The target was an Rhs element protein from Enterobacteriaceae, possibly just one domain of it. Its site was mostly a β-sheet face, with aromatic and aliphatic side chains among charged ones, and a strand available for backbone pairing.

Target sequence: MNEAKEKDLGTYKKSTLKTEKITRGLFSNDEITLIYFSEYSKRIVQEVFVFNVEDKKVKLKGYRYDSIN

Starting minibinder, 83 residues: ENLRLIRALQRLPEVFIHLRADFINRYFGRSGDDGRIPRIRFEFDENGEVKISTDGLDPEAQAALVAIAEQLQAAAERIAEQQ

The predicted pose of the binder on its target:
């Protein structure tokens, strides 16, 4: 592993699920939101996965990655 | 049902972490110390096409992120079908 390439984040440690949210649609698909804190040796980042669910089918709606610090 | 699906989908961060780390190391190198950390954001429209809203990506990086997004979508669909 190239240490210079990991200068801004460092080495991955773990991800912890912080929030799981289900939003029910009246006339639309249900939505699942999962929010993680992913810890690296130099930074902690927040990752958000948003899914649409229809009849047992899941589609990724969006993804977001932001540094917390 | 949704609890099973949520539990299954929790494996996605582990899959995506390696792809994301490679992407960040390759395309968001050390560009000075302006303190800016890359913010990655993408969405899929109703046609299933990915839209990248991450600023500052050159065309090669944008194409790589599109490929990652599509891999993540496919992984999520496989996980859901197994439930």
């Amino acid at each position: 592993m190239n240490e210079a390439k990991e200068k801004d984040l460092g080495t991955y440690k773990k991800s912890t699920l912080k929030t799981e949210k289900i939003t029910r649609g009246l006339f639309s698909n249900d939505e699942i939101t999962l929010i993680y804190f992913s810890e690296y040796s130099k930074r902690i980042v927040q990752e958000v996965f948003v899914f649409n669910v229809e009849d047992k089918k899941v589609k990724l709606k969006g993804y977001r990655y932001d540094s917390i610090n | 049902e949704n609890l099973r699906l949520i539990r299954a989908l929790q494996r996605l961060p582990e899959v995506f972490i390696h792809l994301r780390a490679d992407f960040i190391n390759r395309y968001f190198g050390r560009s000075g110390d302006d303190g800016r950390i890359p913010r990655i954001r993408f969405e899929f429209d109703e046609n299933g096409e990915v839209k990248i809203s991450t600023d500052g990506l050159d065309p090669e990086a944008q194409a790589a992120l599109v490929a990652i997004a599509e891999q993540l979508q496919a992984a999520a669909e496989r996980i859901a079908e197994q439930q």

The binder's first helix lay across the sheet, its first strand paired with target K61 to Y65, and its second helix covered target F51, V58 and L60. All structures and outcomes here were computed, and none was checked by experiment. Each step made one or two replacements in the working design, meaning the best binder up to that point.

Step 1 was R39W, in a binder loop where the arginine formed a salt bridge with target D66. The calculation strongly disfavored it, and no reliable placement on the target emerged. Lost charge pairing, the bulk of an indole just before the pairing strand, or both may have been responsible.

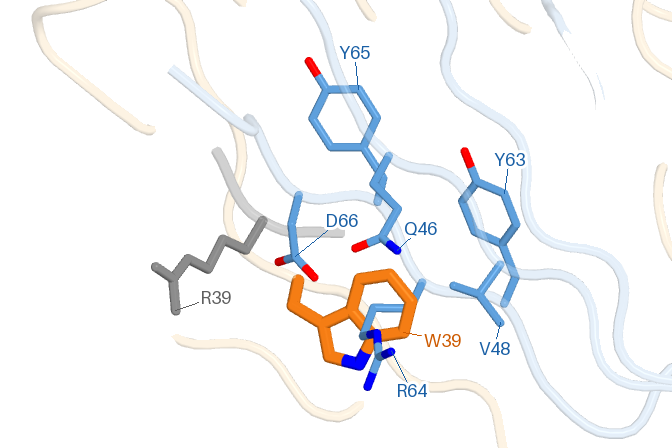
R39W near target Y63, R64, Y65 and D66, with the old side chain gray, the new one orange and target residues blue. Here and below, any dashes link polar atoms that lie close in one sampled model; only those that persist from model to model count as bonds in the text.

Step 2 made R20L in the first helix, where the arginine hydrogen-bonded to target Y40, paired with target E47 and leaned on target Y65. The calculation was indifferent, so the arginine stayed. Leucine touched target Y63, while binder N25 gained hydrogen bonds to the backbone of target D8 and L9. These gains may have offset the lost polar contacts.

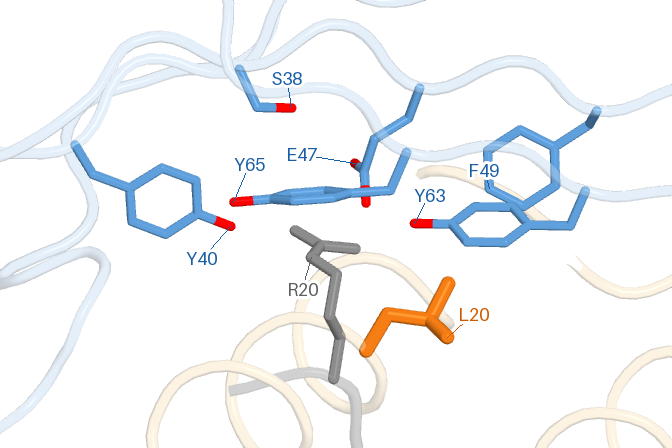
R20L among target Y40, E47, Y63 and Y65.

Step 3 combined L5V and R30I. Binder L5, in the first helix, rested against target I32, V53 and V58, while loop residue R30 only grazed target K5, K7 and D8. The pair was heavily disfavored and yielded no trustworthy complex. Valine is shorter than leucine and less suited to a helix, but the damage could not be assigned to either replacement.

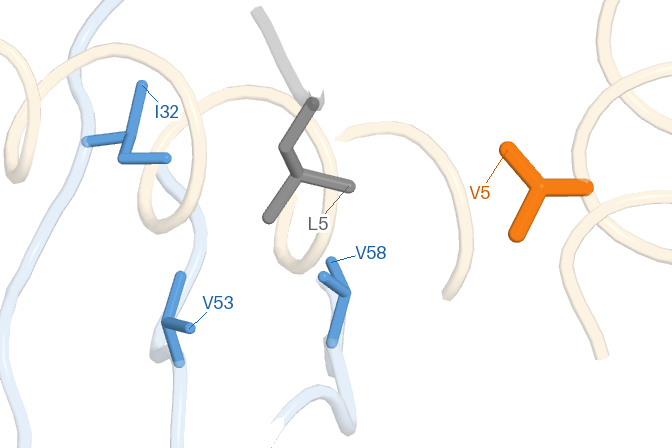
L5V beside target I32, V53 and V58.

In step 4, A80G removed a second-helix methyl group that touched target V58. This was neither favored nor disfavored, and alanine was retained. Glycine scarcely reached target K56 and V58, and binder L5 and F16 lost touch with target I32 and F49, respectively. The methyl apparently contributed little.

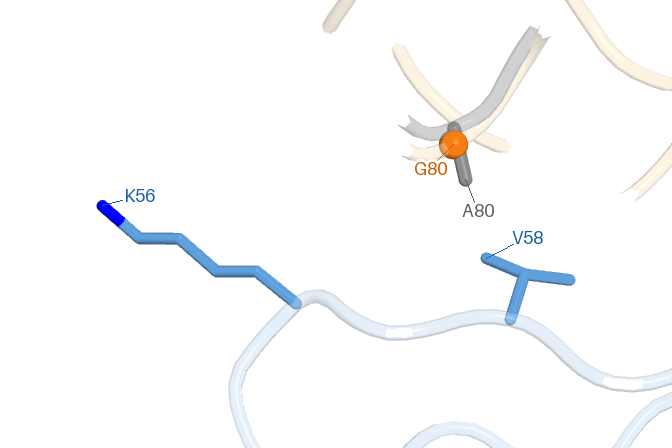
A80G next to target K56 and V58.

Step 5 tried F42Y in the binder's strand, where phenylalanine lay against target L60 and Y63 and shared a backbone hydrogen bond with the latter. The calculation disfavored it by a wide margin, leaving the binder's position uncertain. Tyrosine adds only a hydroxyl, so this spot probably lacked either the room or a polar partner for it.

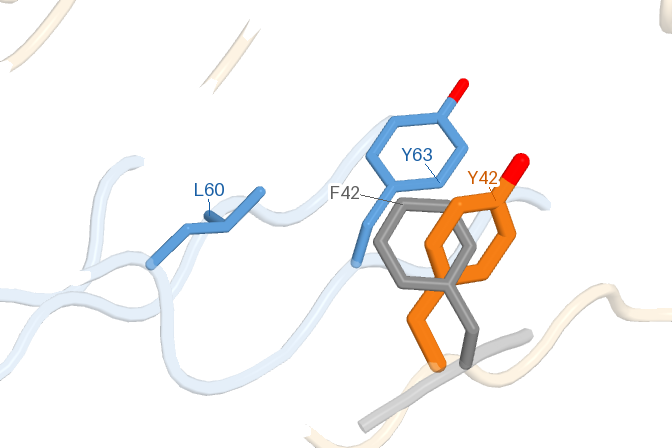
F42Y with target L60 and Y63.

Step 6, R20K, replaced the arginine that contacted target Y40, E47 and Y65 with another cation. It was sharply disfavored, with no dependable binding arrangement. Lysine cannot reproduce the hydrogen-bond geometry of arginine, yet leucine had been tolerated. Perhaps a poorly paired charge among these tyrosines cost more than having no charge at all.

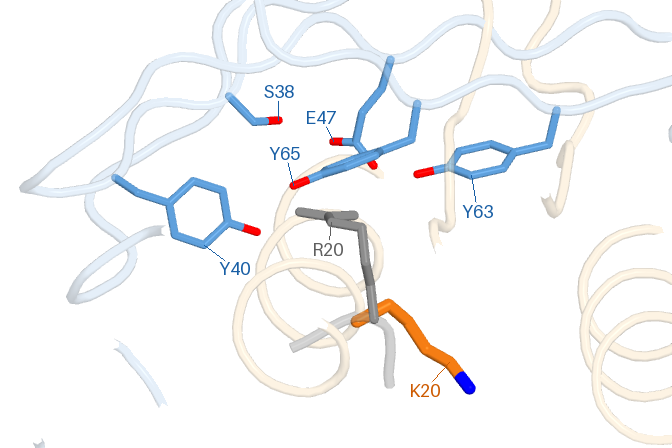
R20K among target Y40, E47, Y63 and Y65.

Step 7 joined R39Q with F44L. Binder R39 paired with target D66, and strand residue F44 touched target L60 while bonding backbone to backbone with target K61. The calculation strongly disfavored the combination and could not place it reliably. A charge and an aromatic ring had gone together, so this step alone did not separate their effects.

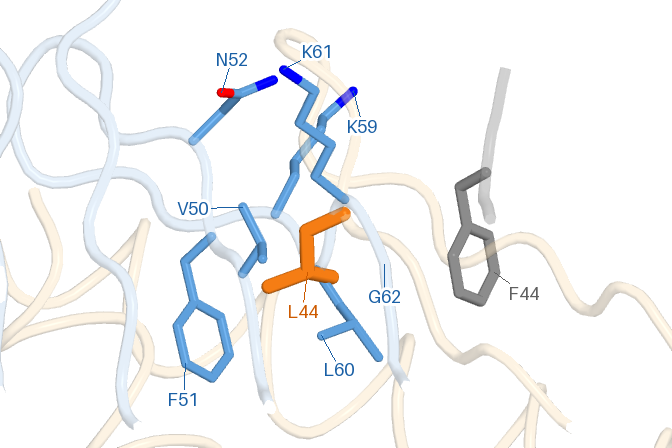
F44L near target F51, K59, L60 and K61.

Step 8 introduced P13A and G32A. The proline sat within the first helix against target Y36 and F49, and the loop glycine had no lasting target contact. The calculation favored the pair, which became the working design. Binder A13 kept both aromatic neighbors, binder E14 gained a hydrogen bond to target Y36, and binder Q10 reached target L34, although a few other contacts lapsed. Binder A32 remained unengaged. Removing proline plausibly made the helix more regular, but neither replacement was tested alone.

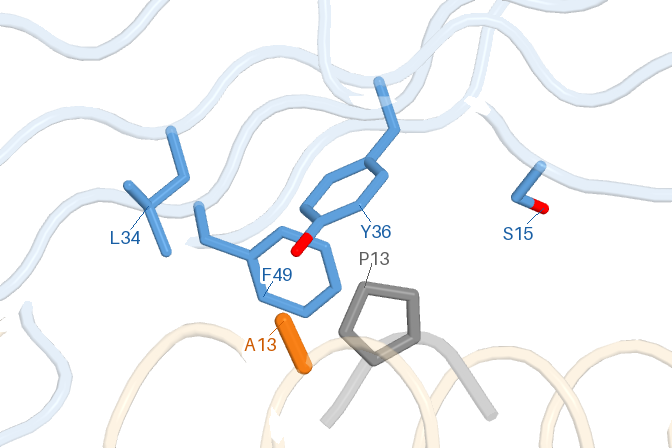
P13A facing target S15, L34, Y36 and F49.

Step 9 repeated R20L on this new background, where the arginine still bonded to target Y40 and E47 and touched target Y65. The replacement was favored and carried forward. Leucine settled against target Y63 and Y65, and binder A21 now met target Y12 and Y40. A compact nonpolar side chain may have let the helix fit the tyrosines more closely. The contrast with step 2 suggested that the benefit depended on one or both replacements from step 8.

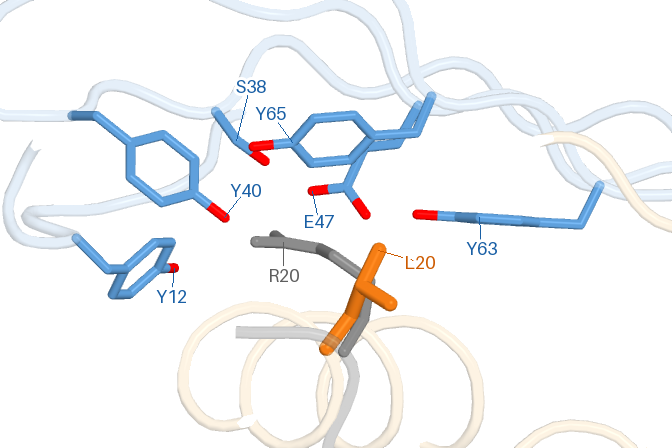
R20L surrounded by target Y12, Y40, E47, Y63 and Y65.

Step 10 was E43H, at a strand position that only brushed target K61 and G62. The calculation showed no preference, and glutamate stayed. Histidine was equally peripheral, as expected if alternation along the strand pointed it away from the face used by binder F42 and F44. The salt bridge from binder R39 to target D66, absent by then, returned without evident benefit.

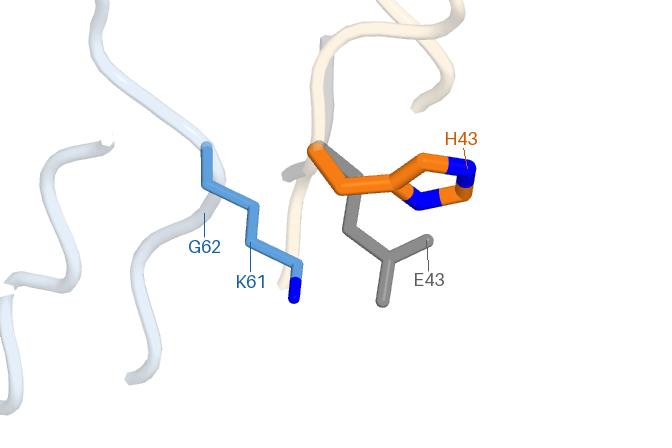
E43H alongside target K61 and G62.

Step 11 paired E43Q with E77D. Binder E43 skimmed target K61 and G62, and E77, in the second helix, skimmed target V58 and K59. The result was essentially level, and neither was adopted. Both new side chains stayed marginal. Binder Q73 and A76 gained contact with target V58 while losing packing against target L60 and F51, respectively, in what looked like an even trade.

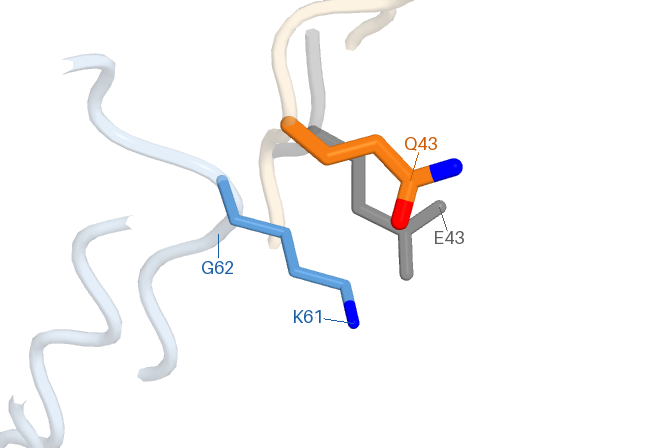
E43Q beside target K61 and G62.

Step 12 enlarged two helix residues through F16W and A80Y. Binder F16 lay on target F49 and Y63, and binder A80 on target K57 and V58. Neither favored nor disfavored, the pair was set aside. Tryptophan added a hydrogen bond to target Y63, and tyrosine reached target K56. However, binder L5 and L9 lost target V58, and binder F42 lost target L60, so the extra bulk seemed to displace about as much as it added.

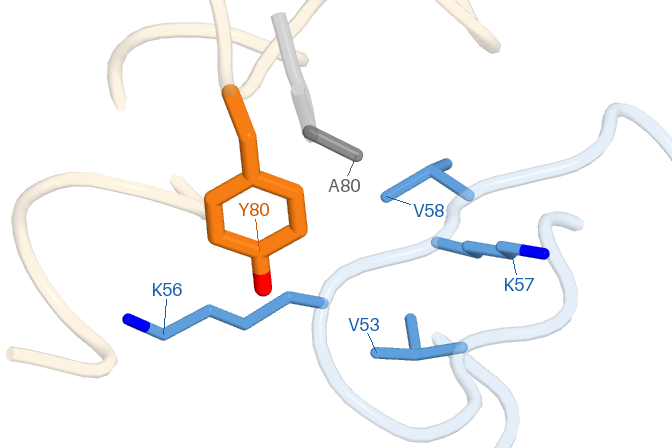
A80Y near target V53, K56, K57 and V58.

In step 13, E43R reversed the charge of the strand residue lying loosely by target K61 and G62. It made no real difference to the calculation, and the working design stood. Arginine hardly engaged the target, though binder R39 again paired with target D66. Charge at binder position 43 appeared unimportant.

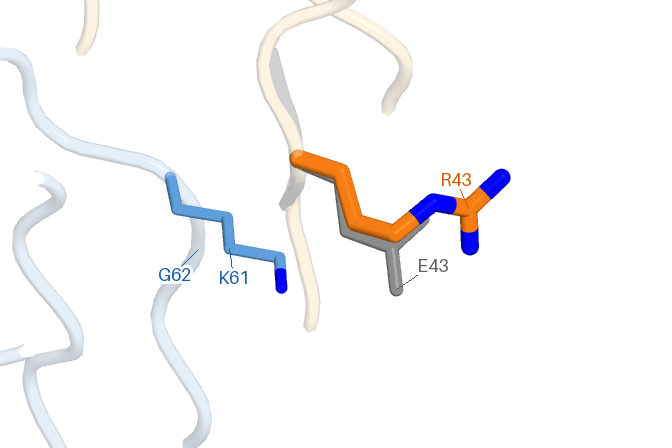
E43R next to target K61 and G62.

Step 14 made F44L alone, where phenylalanine contacted target L60 and the backbone of target K61. The calculation rated it about equal, so phenylalanine remained. Leucine preserved both interactions, suggesting that an aromatic ring was unnecessary. This cast suspicion on R39Q in step 7, although the background had since changed.

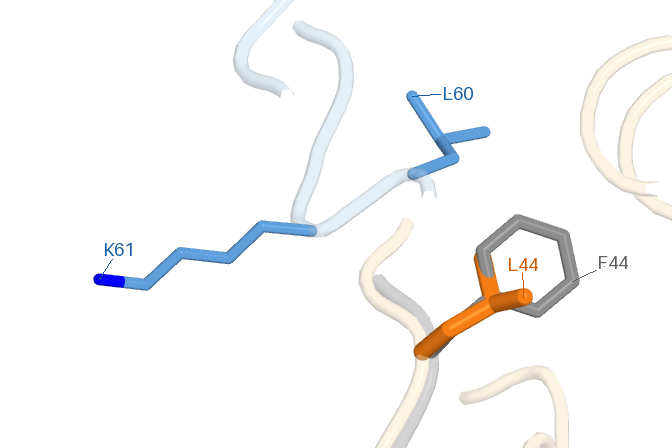
F44L with target L60 and K61.

Step 15, A32S, added a hydroxyl at a loop position with no persistent target contact. The outcome was much the same, and alanine was kept. Serine found no steady partner either, which probably explained why the added polarity mattered so little.

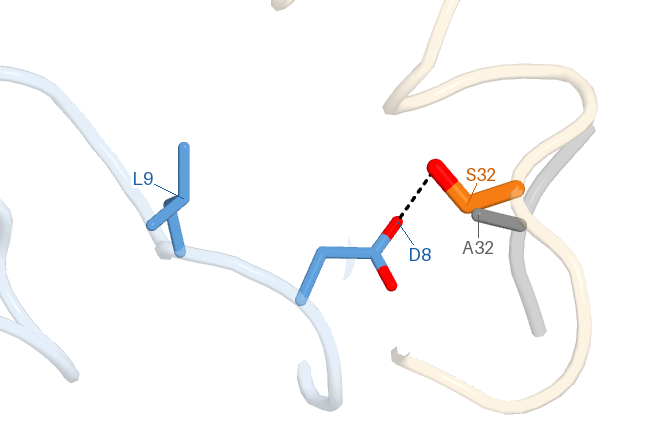
A32S shown with target D8 and L9.

Step 16 used F42G to remove the strand side chain that lay against target L60 and Y63. The calculation disfavored it. Glycine retained the backbone hydrogen bond to target Y63 but lost the side-chain packing, and binder Q73 no longer rested on target L60. Strand pairing alone seemed unable to compensate, and glycine may also have loosened the strand. With F42Y, this pointed to a close nonpolar fit for phenylalanine.

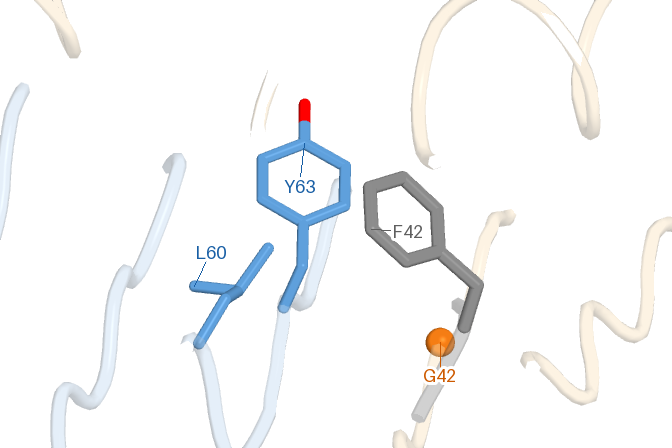
F42G opposite target L60 and Y63.

Step 17 placed E77L in the second helix, where glutamate made glancing contact with target V58 and K59. The calculation leaned neither way, and the replacement was dropped. Leucine lay against target K59, and binder L9 reached target I32. Covering a flexible lysine at the rim presumably offered little.

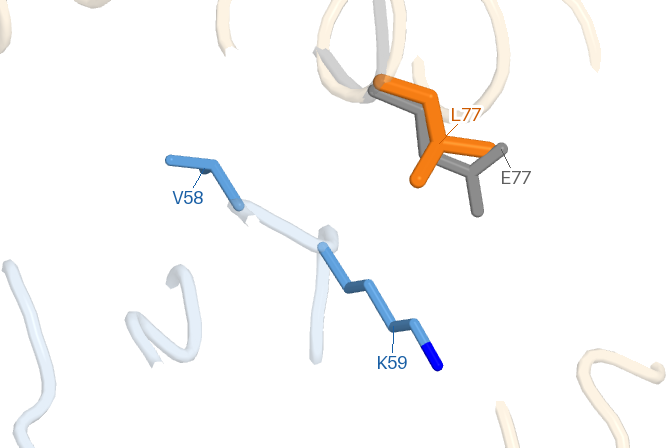
E77L beside target V58 and K59.

Step 18 was E1P, at the binder's N-terminus, where glutamate had no regular partner on the target. It was favored by the calculation and entered the working design. Proline rested on target I22, with no other contact changes. Its rigid, nonpolar ring probably suited that isoleucine better than a mobile carboxylate, and at the terminus it interrupted no helix.

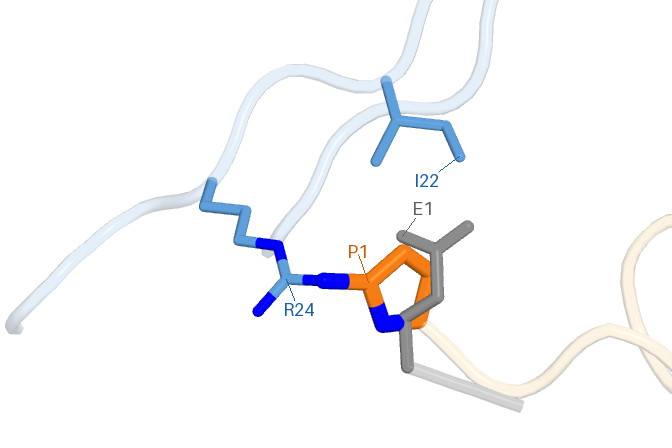
E1P near target I22 and R24.

Step 19 combined I6V and E77V. Binder I6, in the first helix, touched target E20 and I22, while binder E77 lay at the fringe of target V58 and K59. The calculation found little to choose between the designs, and neither replacement was kept. Binder V6 held target E20 but lost target I22, binder V77 stayed marginal, and binder P1 gained target V53. The small changes may have canceled out.

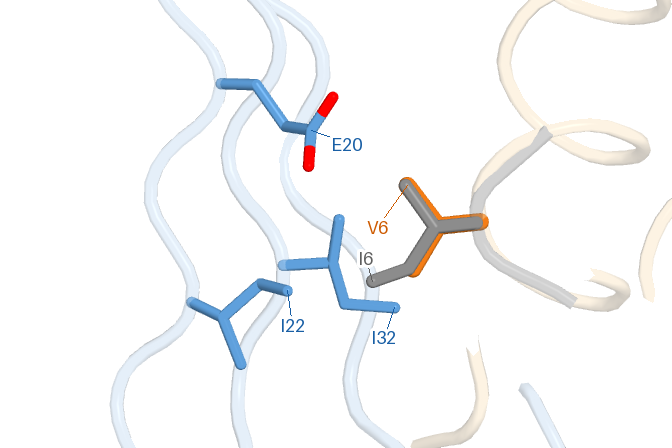
I6V facing target E20, I22 and I32.

The best design overall carried E1P, P13A, R20L and G32A. The calculation favored it strongly over the start, and its interface was predicted with confidence.

Final sequence: PNLRLIRALQRLAEVFIHLLADFINRYFGRSADDGRIPRIRFEFDENGEVKISTDGLDPEAQAALVAIAEQLQAAAERIAEQQ

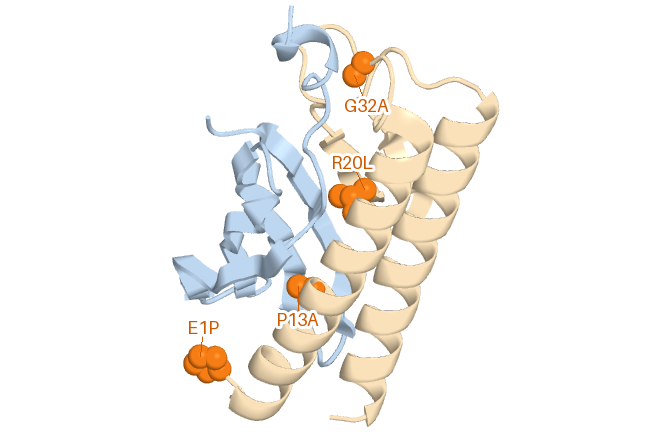
The final complex, with the target pale blue, the binder pale orange and the side chains that differ from the start as orange spheres.

The predictions favored a binder that covered the sheet with nonpolar side chains and paired a strand along it. Binder I40, F42 and F44 made backbone hydrogen bonds to target Y65, Y63 and K61. Position 42 did best as phenylalanine, whereas 44 also accepted leucine. In the first helix, binder L5 and L9 covered the patch around target V58, while binder A13, F16, I17 and L20 met the target's aromatic residues. Leucine was preferred at 20 once 13 and 32 were alanine, and proline was preferred to glutamate at 1. From the second helix, binder L72, Q73 and A76 covered target F49, L60 and F51.

The calculations argued against tyrosine or glycine at binder position 42, lysine at 20 and tryptophan at 39, and against the pairs L5V with R30I and R39Q with F44L. Varying the peripheral positions 43 and 77, or adding bulk at 16 and 80 together, brought no predicted gain in binding.